# Computational notebook: a minibinder against the MazZ domain

The target is the dATP/dGTP diphosphohydrolase MazZ domain-containing protein, possibly one domain of it. Every structure here is computed, and every change in binding is a model's prediction, not an observation.

Target sequence: MNIQCKSLRQLVEAQREFSVKAFGTHNITSGVHAHLLEEIKEVRLDPQDLTEWADCFILALDGAHRTGKPLAFIATRINELIKKPTVGMLEINSLNTFEDIVIKCGEDSIGYCETWCYFAALLVRVMERETTFYIPELYAAVEKKQAANMARDWGDHSEQDPSKPINHKRTPEEELRKQQEESLDRVED

The binder is a 65-residue helical minibinder.

Starting design: MSKLFDSIFDRIKKNNPELTNSQIVYITLFIIFFELDDVDRVTEAAKKEIAKGDGDNSPVLKEFQ

Co-folded model of the target and the binder:
Amino acid sequence: MNIQCKSLRQLVEAQREFSVKAFGTHNITSGVHAHLLEEIKEVRLDPQDLTEWADCFILALDGAHRTGKPLAFIATRINELIKKPTVGMLEINSLNTFEDIVIKCGEDSIGYCETWCYFAALLVRVMERETTFYIPELYAAVEKKQAANMARDWGDHSEQDPSKPINHKRTPEEELRKQQEESLDRVED
Amino acid sequence: MSKLFDSIFDRIKKNNPELTNSQIVYITLFIIFFELDDVDRVTEAAKKEIAKGDGDNSPVLKEFQ
């Protein structure tokens, strides 16, 4: 089965383009860290939903570009980290361990581009361990999500016409769904 | 949490109380991804990279990769 997908470089560029249009050029990563933790819970609720893995990967890219490093560096670094799985990786590539690692970083300083690149690479390994999904499927899902995000934010902002419905608000409904997952909240290790 | 990850993280944190958790996570992941043995030596090199600031594209740790 051949799945056509964009290159990682193209996905990083698309993420920067969306983020700038949606949030401006302010490069704060603490909110991205908090959103990644919430999205990991969505993956746990339905690990066979590829779009939840795509959301996590998008957040890793979003954190990486906000650190201000060149987009080519980000894509190259993530590709280098993905290229050679190692025995040590098998020790840390479970979803629970990935979540614990992100928690351990804390909110105080995920300003290092490398850290976000490691999150992206480790997420791929976690997905490959926990599911049958593979990189081309993930990248195709990321591209689709990025296109939907771009269309939604454009509609939310570009009009300010009270006669047109605003159909695509993202954050409050995502937060509500997050609250509803608490009944499946944790499997203690 | 991974026993390997905790072993490395806790050693770095104990020996380098001035580092933030995010910095220690970065160094720990670097050590694990590249299967490095000398935690203390890698950590000292990483501290030099960190001191150079976030805008540096010339990672000190490249020699370990």
């Amino acid at each position: 089965m051949n799945i056509q997908c964009k290159s990682l470089r193209q996905l990083v560029e698309a993420q920067r383009e969306f983020s700038v249009k949606a949030f401006g050029t302010h490069n704060i990563t603490s909110g991205v860290h908090a959103h990644l933790l919430e999205e990991i819970k969505e993956v746990r609720l339905d690990p066979q939903d590829l779009t939840e893995w795509a959301d996590c990967f998008i957040l890793a890219l979003d954190g990486a570009h906000r650190t201000g490093k060149p987009l080519a560096f980000i894509a190259t670094r993530i590709n280098e980290l993905i290229k050679k799985p190692t025995v040590g990786m098998l020790e840390i590539n479970s979803l629970n361990t990935f979540e614990d690692i992100v928690i351990k970083c804390g909110e105080d300083s995920i300003g290092y581009c490398e850290t976000w690149c490691y999150f992206a690479a480790l997420l791929v390994r976690v997905m490959e361990r926990e599911t049958t999904f593979y990189i081309p499927e993930l990248y195709a899902a990321v591209e689709k999500k990025q296109a939907a995000n771009m269309a939604r934010d454009w509609g939310d902002h570009s009009e300010q016409d009270p006669s047109k419905p605003i159909n695509h608000k993202r954050t409050p409904e995502e937060e509500l769904r997050k609250q509803q997952e608490e009944s499946l909240d944790r499997v203690e290790d | 949490m991974s026993k390997l990850f905790d072993s490395i993280f806790d050693r770095i944190k104990k020996n380098n109380p001035e580092l933030t958790n995010s910095q220690i996570v970065y160094i720990t992941l670097f050590i694990i991804f590249f299967e490095l043995d000398d935690v203390d030596r890698v950590t000292e090199a990483a501290k030099k990279e960190i001191a150079k600031g976030d805008g540096d594209n010339s990672p000190v740790l490249k020699e370990f990769q």

Helix 1 of the binder lies near the target's Glu91, Ile101 and Lys104. Its Phe5 and Phe9 rest against Lys104, and Asp6 forms a salt bridge with that lysine. Helix 2 carries most of the interface: Val25, Tyr26, Leu29, Ile32, Phe33 and Phe34 present a largely greasy face to target residues including Leu81, Ile101 and Tyr118. At the end of this helix, the side chain of Glu35 hydrogen-bonds to the backbone of the target's Val87. Helix 3 adds Ile50 against Tyr112, and the C-terminal Gln65 hydrogen-bonds to Arg77.

This design is the first incumbent. Each candidate is compared with the incumbent of the moment, and replaces it only if predicted to bind better.

## V25A, I32N and E35R

This candidate is a much poorer predicted binder, and the incumbent stays. In the incumbent, Val25 touches the target's Lys104 and Cys105, Ile32 fills a spot by Gly88 and Ile92, and Glu35 reaches Thr86 and Val87. The model finds no reliable placement for the mutant, so its new contacts cannot be read. Putting polar asparagine in a greasy spot is a plausible cost, but the three mutations are not separated.

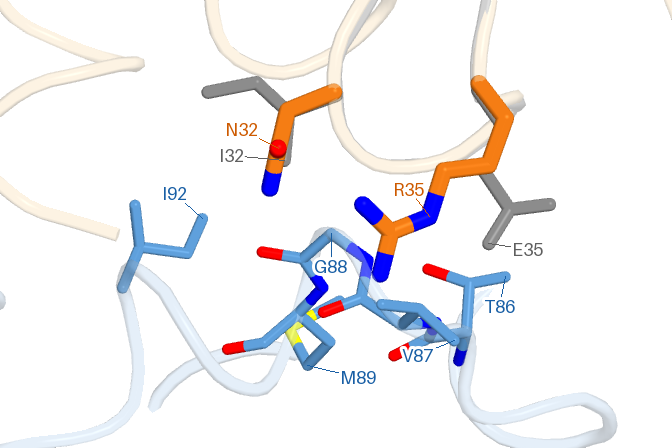
Close-up of I32N and E35R laid onto the earlier design's pose, with the old side chains gray, the new ones orange, and the target's Thr86, Val87, Gly88, Met89 and Ile92 blue. Each close-up shows one of several predicted models, with close polar atoms joined by dashes; only those that persist from model to model count as bonds in the text.

## F9E

Predicted binding is reduced by this single mutation in helix 1, so Phe9 remains. Phe9 lies against the target's Lys104; Glu9 instead forms a salt bridge with it. Elsewhere, Ser22 loses Cys105 and Ile50 loses Tyr112. The attraction between opposite charges apparently does not repay what is lost with the large nonpolar ring.

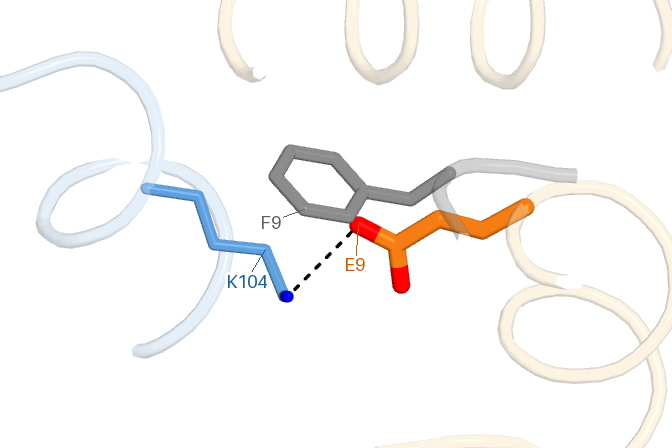
Close-up of F9E beside the target's Lys104.

## F5M

F5M, also in helix 1, is predicted to impair binding, and the incumbent keeps Phe5. The phenylalanine spans the target's Ile92, Ile101 and Lys104, whereas Met5 holds only Ile101. Nearby, Ser2 and Leu4 both lose Glu91. Methionine is greasy too, so the likely shortfall is the breadth of the aromatic ring.

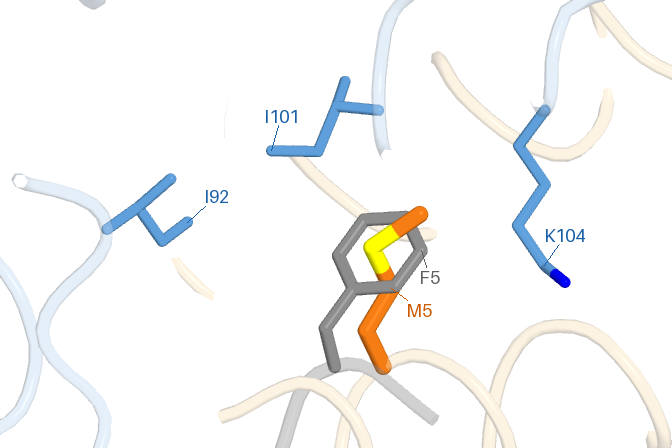
Close-up of F5M with the target's Ile92, Ile101 and Lys104.

## D6F, N21L and L29Y

Together these mutations are predicted to be very harmful, and none is carried forward. Asp6 gives up its salt bridge with the target's Lys104, Asn21 sits at the edge of Lys104 and Cys105, and Leu29 is packed between Ile101 and Tyr118. No trustworthy pose emerges for the mutant. Losing a charge pair and enlarging a packed side chain are both possible causes, which this candidate cannot tell apart.

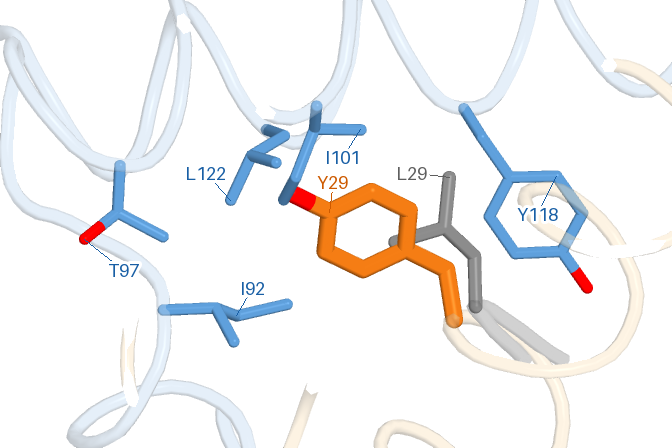
Close-up of L29Y laid onto the earlier design's pose, with the target's Ile92, Thr97, Ile101, Tyr118 and Leu122.

## Y26K, E35F and D54L

The model expects far weaker binding from this trio, so the incumbent is unchanged. Tyr26, in the middle of helix 2, packs against the target's Glu114 and Tyr118. Glu35 contacts Thr86 and Val87, while Asp54, in a loop, only grazes Lys69. The mutant's position is unresolved. Phe35 cannot supply the hydrogen bond Glu35 makes through its side chain, which may contribute, but the blame cannot be divided.

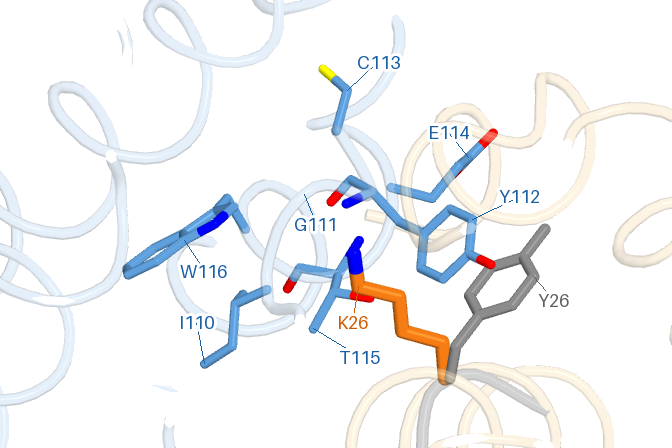
Close-up of Y26K laid onto the earlier design's pose, with the target's stretch from Ile110 to Trp116.

## F33M

Predicted binding is essentially unchanged, and the incumbent is kept. Position 33, in helix 2, faces the target's Leu81, Met89 and Tyr118, and Met33 touches all three just as Phe33 does. Small changes elsewhere include a new contact from Thr20 to Asp108 and a lost one from Ser22 to Cys105. Another large, flexible, nonpolar side chain seems able to fill this site.

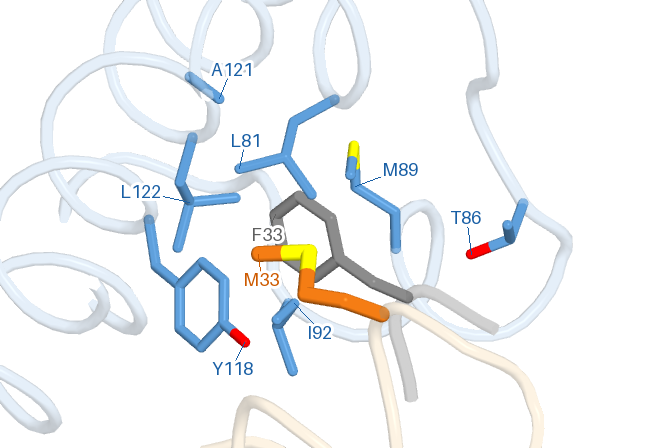
Close-up of F33M among the target's Leu81, Thr86, Met89, Ile92, Tyr118, Ala121 and Leu122.

## Y26F

This candidate is a better predicted binder and becomes the incumbent. The mutation removes only the hydroxyl of Tyr26. Phe26 keeps the target's Glu114 and Tyr118 and also packs on Tyr112. The hydroxyl has no recorded hydrogen bond in the old design, so burying it may have carried a cost that phenylalanine avoids.

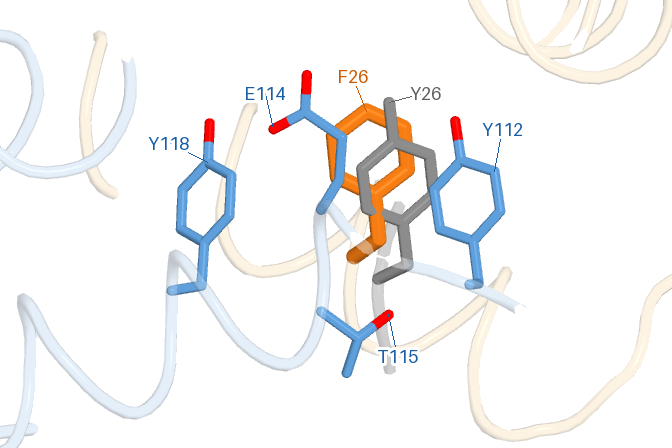
Close-up of Y26F with the target's Tyr112, Glu114, Thr115 and Tyr118.

## I32T, E35K and G53V

Predicted binding falls sharply, and the Phe26 design remains the incumbent. Ile32 packs on the target's Gly88 and Ile92, Glu35 holds Thr86 and Val87, and Gly53 lies in a loop at the fringe of Lys69. The model does not place the mutant with confidence. Thr32 is smaller and more polar than isoleucine, a plausible weakness at a greasy contact, though its share of the loss is unknown.

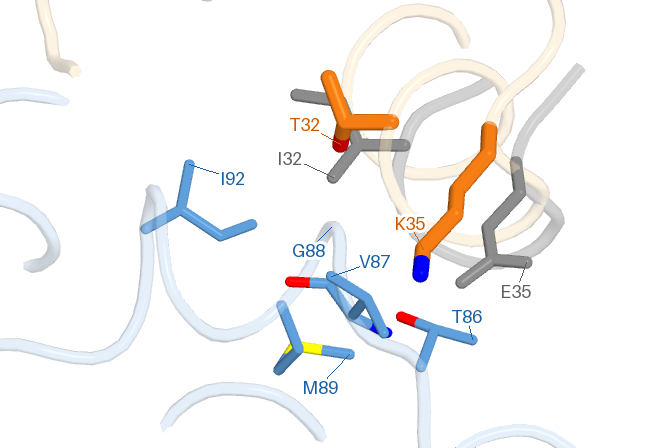
Close-up of I32T and E35K laid onto the earlier design's pose, with the target's Thr86, Val87, Gly88, Met89 and Ile92.

## S22D, E49D and D54K

The combination is predicted to be severely harmful, leaving the incumbent in place. Ser22, early in helix 2, sits close to the target's Cys105, Asp108, Ser109, Tyr112 and Thr115. Glu49 has no lasting contact, and Asp54 is marginal to Lys69. There is no dependable mutant pose to compare. A negative Asp22 near Asp108 could be repelled, but that remains a guess about one of three changes.

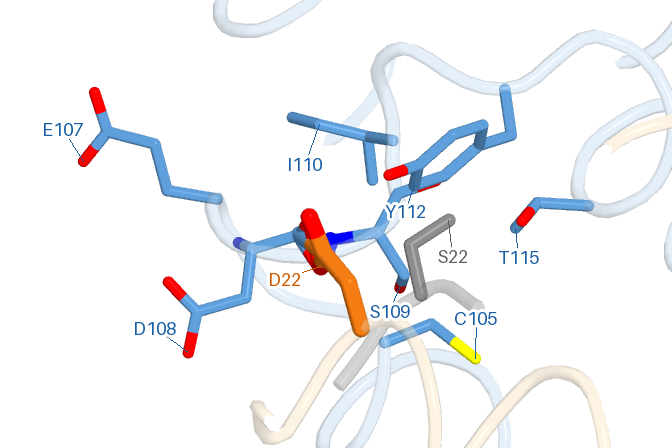
Close-up of S22D with the target's Cys105, Glu107, Asp108, Ser109, Ile110, Tyr112 and Thr115.

## N21G, F34Y and D54V

This is a much poorer predicted binder, and the incumbent stands. The side chain of Asn21 hydrogen-bonds to the backbone of the target's Lys104 and packs on Cys105; Gly21 keeps neither and merely brushes Asp108. Tyr34 retains Lys84 but loses Leu81, and Val54 has no steady contact. Glycine's missing side chain explains the losses at position 21, yet the overall drop belongs to the group.

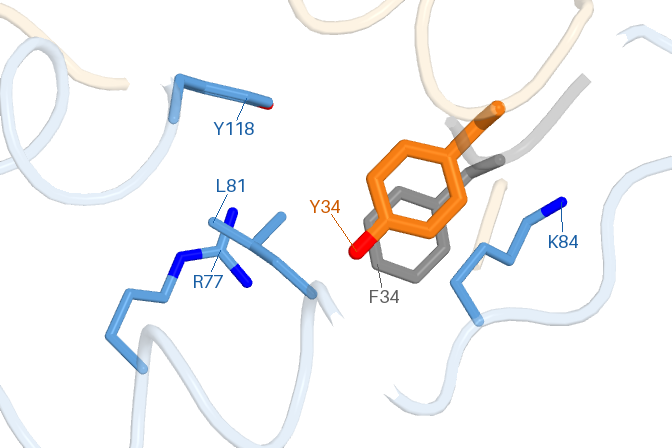
Close-up of F34Y with the target's Arg77, Leu81, Lys84 and Tyr118.

## L29Y

Alone, L29Y is predicted to impair binding badly, and Leu29 is retained. This helix 2 leucine packs on the target's Ile101 and Tyr118. The tyrosine version has no clear predicted placement, so its contacts are unknown. A likely reason is that the site has little room for a bulkier side chain with a polar tip.

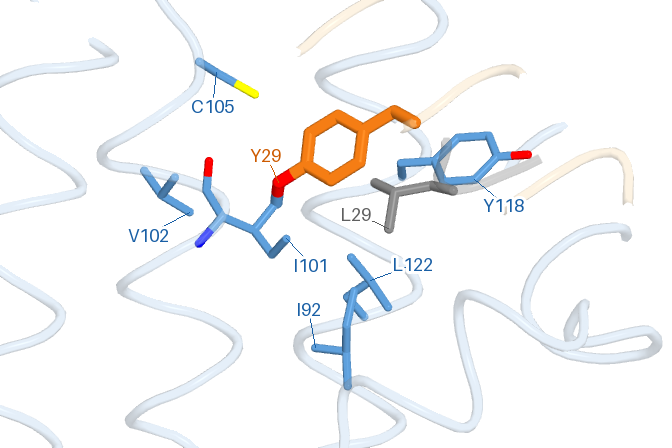
Close-up of L29Y with the target's Ile92, Ile101, Val102, Cys105, Tyr118 and Leu122.

## F26L

The model sees no meaningful difference, so the incumbent keeps Phe26. Leu26 touches the same target residues, Tyr112, Glu114 and Tyr118. Phe5 gains Lys104, while Phe33 loses Ala121. Since leucine does as well as phenylalanine, nonpolar character appears to matter more here than an aromatic ring.

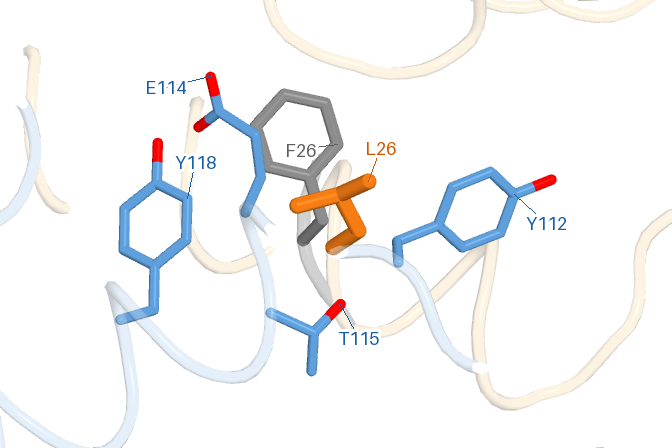
Close-up of F26L with the target's Tyr112, Glu114, Thr115 and Tyr118.

## N57F

Predicted binding is improved, and Phe57 joins the incumbent. Asn57 lies in the loop after helix 3 without a steady target contact; Phe57 packs on the target's Glu114. Val25 also gains Phe119, although Gln65 loses its hydrogen bond to Arg77. The larger side chain probably helps by covering surface that asparagine leaves untouched.

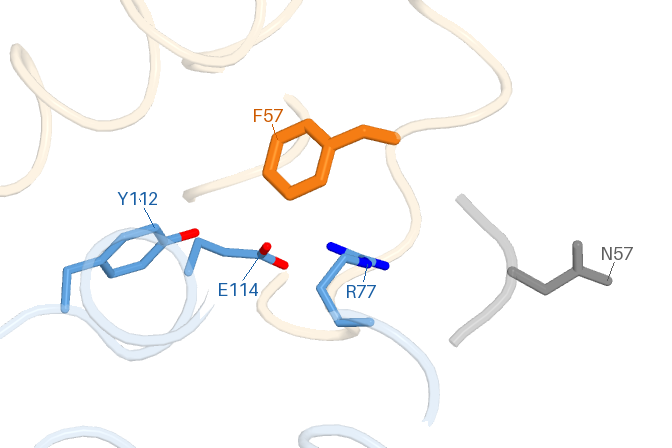
Close-up of N57F, the old binder laid onto the new pose, with the target's Arg77, Tyr112 and Glu114.

## F34Y, D37E and L61D

This candidate is predicted to bind better and becomes the incumbent with all three mutations. Tyr34 still packs on the target's Leu81, and position 37 has no steady contact before or after. In helix 4, Leu61 is idle, whereas Asp61 forms a salt bridge with Arg77. That new pairing of opposite charges is the clearest candidate for the gain, but the three mutations are not tested apart.

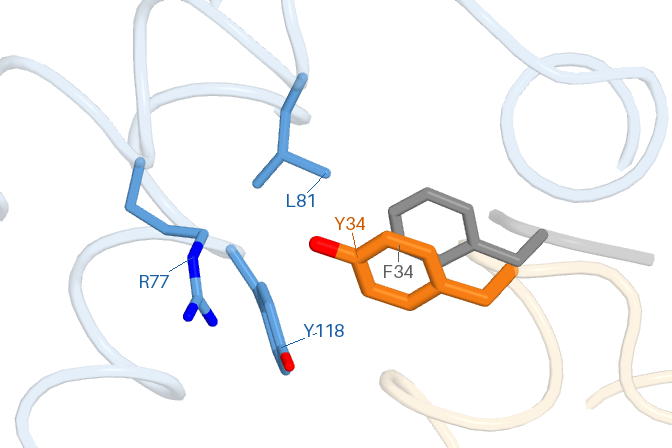
Close-up of F34Y with the target's Arg77, Leu81 and Tyr118.

## F26Y, Y34F and F57N

Restoring these three earlier residues is predicted to be harmful, so the incumbent is unchanged. Tyr26 keeps the target's Tyr112, Glu114 and Tyr118 and adds Thr115. Phe34 regains Lys84 beside Leu81, but Asn57 drops Phe57's contact with Tyr112. Gln23 also loses Tyr112. The lost ring at position 57 may matter, though the whole pose shifts and the effects cannot be separated.

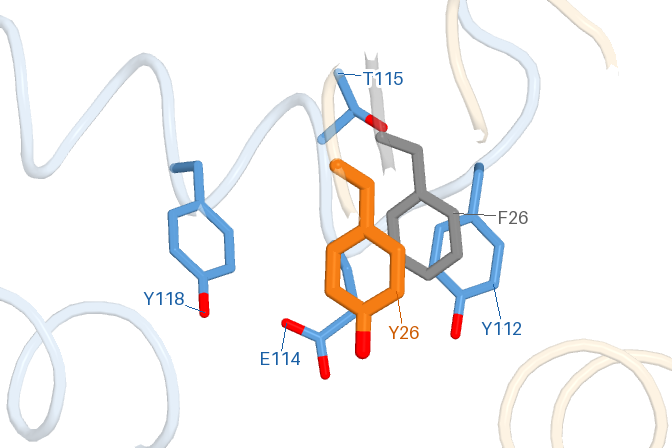
Close-up of F26Y with the target's Tyr112, Glu114, Thr115 and Tyr118.

## F26N, F33M and E35G

Predicted binding is reduced, and none of these mutations is kept. Asn26 gains a hydrogen bond to the target's Thr115 but loses Glu114 and Tyr118. Met33 gives up Ile92 and picks up Leu122. Gly35 barely meets Thr86 and no longer bonds to Val87's backbone. Loss of side-chain contact at 26 and 35 is a reasonable explanation, without showing which counts more.

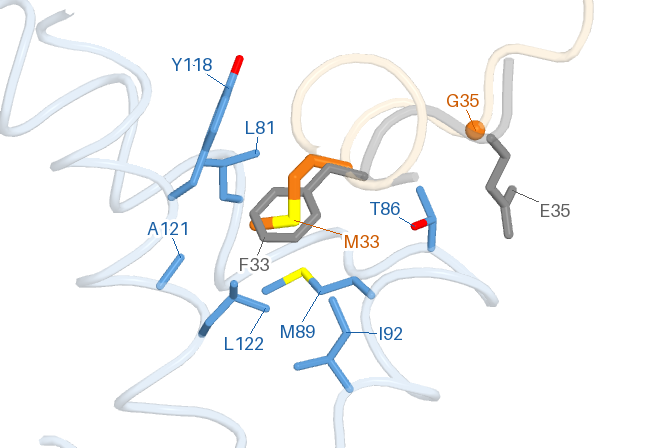
Close-up of F33M and E35G with the target's Leu81, Thr86, Met89, Ile92, Tyr118, Ala121 and Leu122.

## L4E, F33H and I50Y

This candidate is a far poorer predicted binder, and the incumbent holds. Leu4 packs on the target's Glu91, whereas Glu4 brings a like charge close to it. His33 loses Ile92 but keeps Leu81, Met89 and Tyr118; Tyr50 still packs on Tyr112. Gln23 loses its contacts with Tyr112. Repulsion at Glu91 is a likely contributor, not an isolated cause.

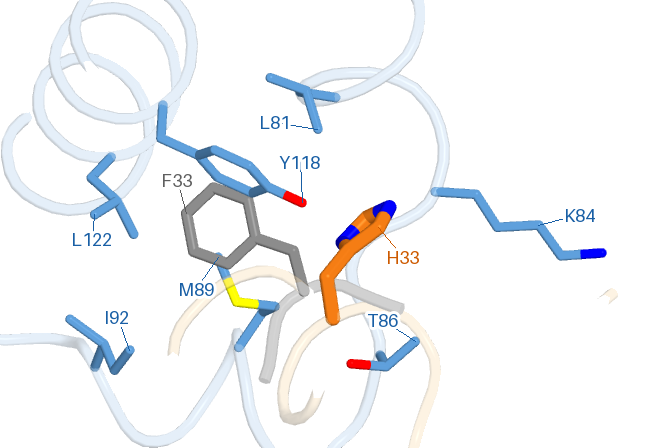
Close-up of F33H with the target's Leu81, Lys84, Thr86, Met89, Ile92, Tyr118 and Leu122.

## The final design

The overall best is the incumbent carrying Y26F, N57F, F34Y, D37E and L61D. It is a far better predicted binder than the starting design, with a confidently modelled interface.

Final design: MSKLFDSIFDRIKKNNPELTNSQIVFITLFIIFYELEDVDRVTEAAKKEIAKGDGDFSPVDKEFQ

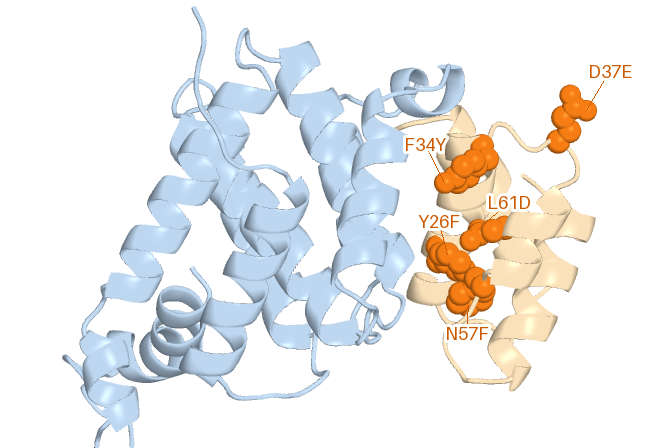
The whole final complex, target pale blue and binder pale orange, with side chains that differ from the start shown as orange spheres.

## What this target wants from a binder

The predictions favor a greasy helix 2 as the core of the interface. Leucine suits position 29 against the target's Ile101 and Tyr118; tyrosine there is strongly disfavored even alone. Position 26 favors phenylalanine or leucine over tyrosine beside Tyr112, Glu114 and Tyr118. Position 33 accepts phenylalanine or methionine against Leu81, Met89 and Tyr118, while histidine appears only in a losing group. Ile32 is worth keeping near Gly88 and Ile92, though its polar replacements were never tested alone.

On helix 1, the predictions favor phenylalanine at positions 5 and 9. Around Lys104, nonpolar contact can be worth more than an added charge. Near Glu91, Leu4 is a safer choice than a negative residue, with the caution that L4E came in a group.

At the edges, Phe57 is favored over asparagine for reaching Glu114 or Tyr112, and Asp61 is a promising partner for Arg77. Glu35 deserves retention for its contacts with Thr86 and Val87: every candidate replacing it fares worse, but always alongside other mutations. Asn21 and Ser22 likewise merit caution, as their hydrogen bonds to the target's backbone suit polar side chains. Tyr34 is less settled, appearing in both a losing and a winning group.

The broad advice is to keep the central face nonpolar and well fitted, place charges where an opposite charge waits, and avoid bulk or polarity in the packed middle.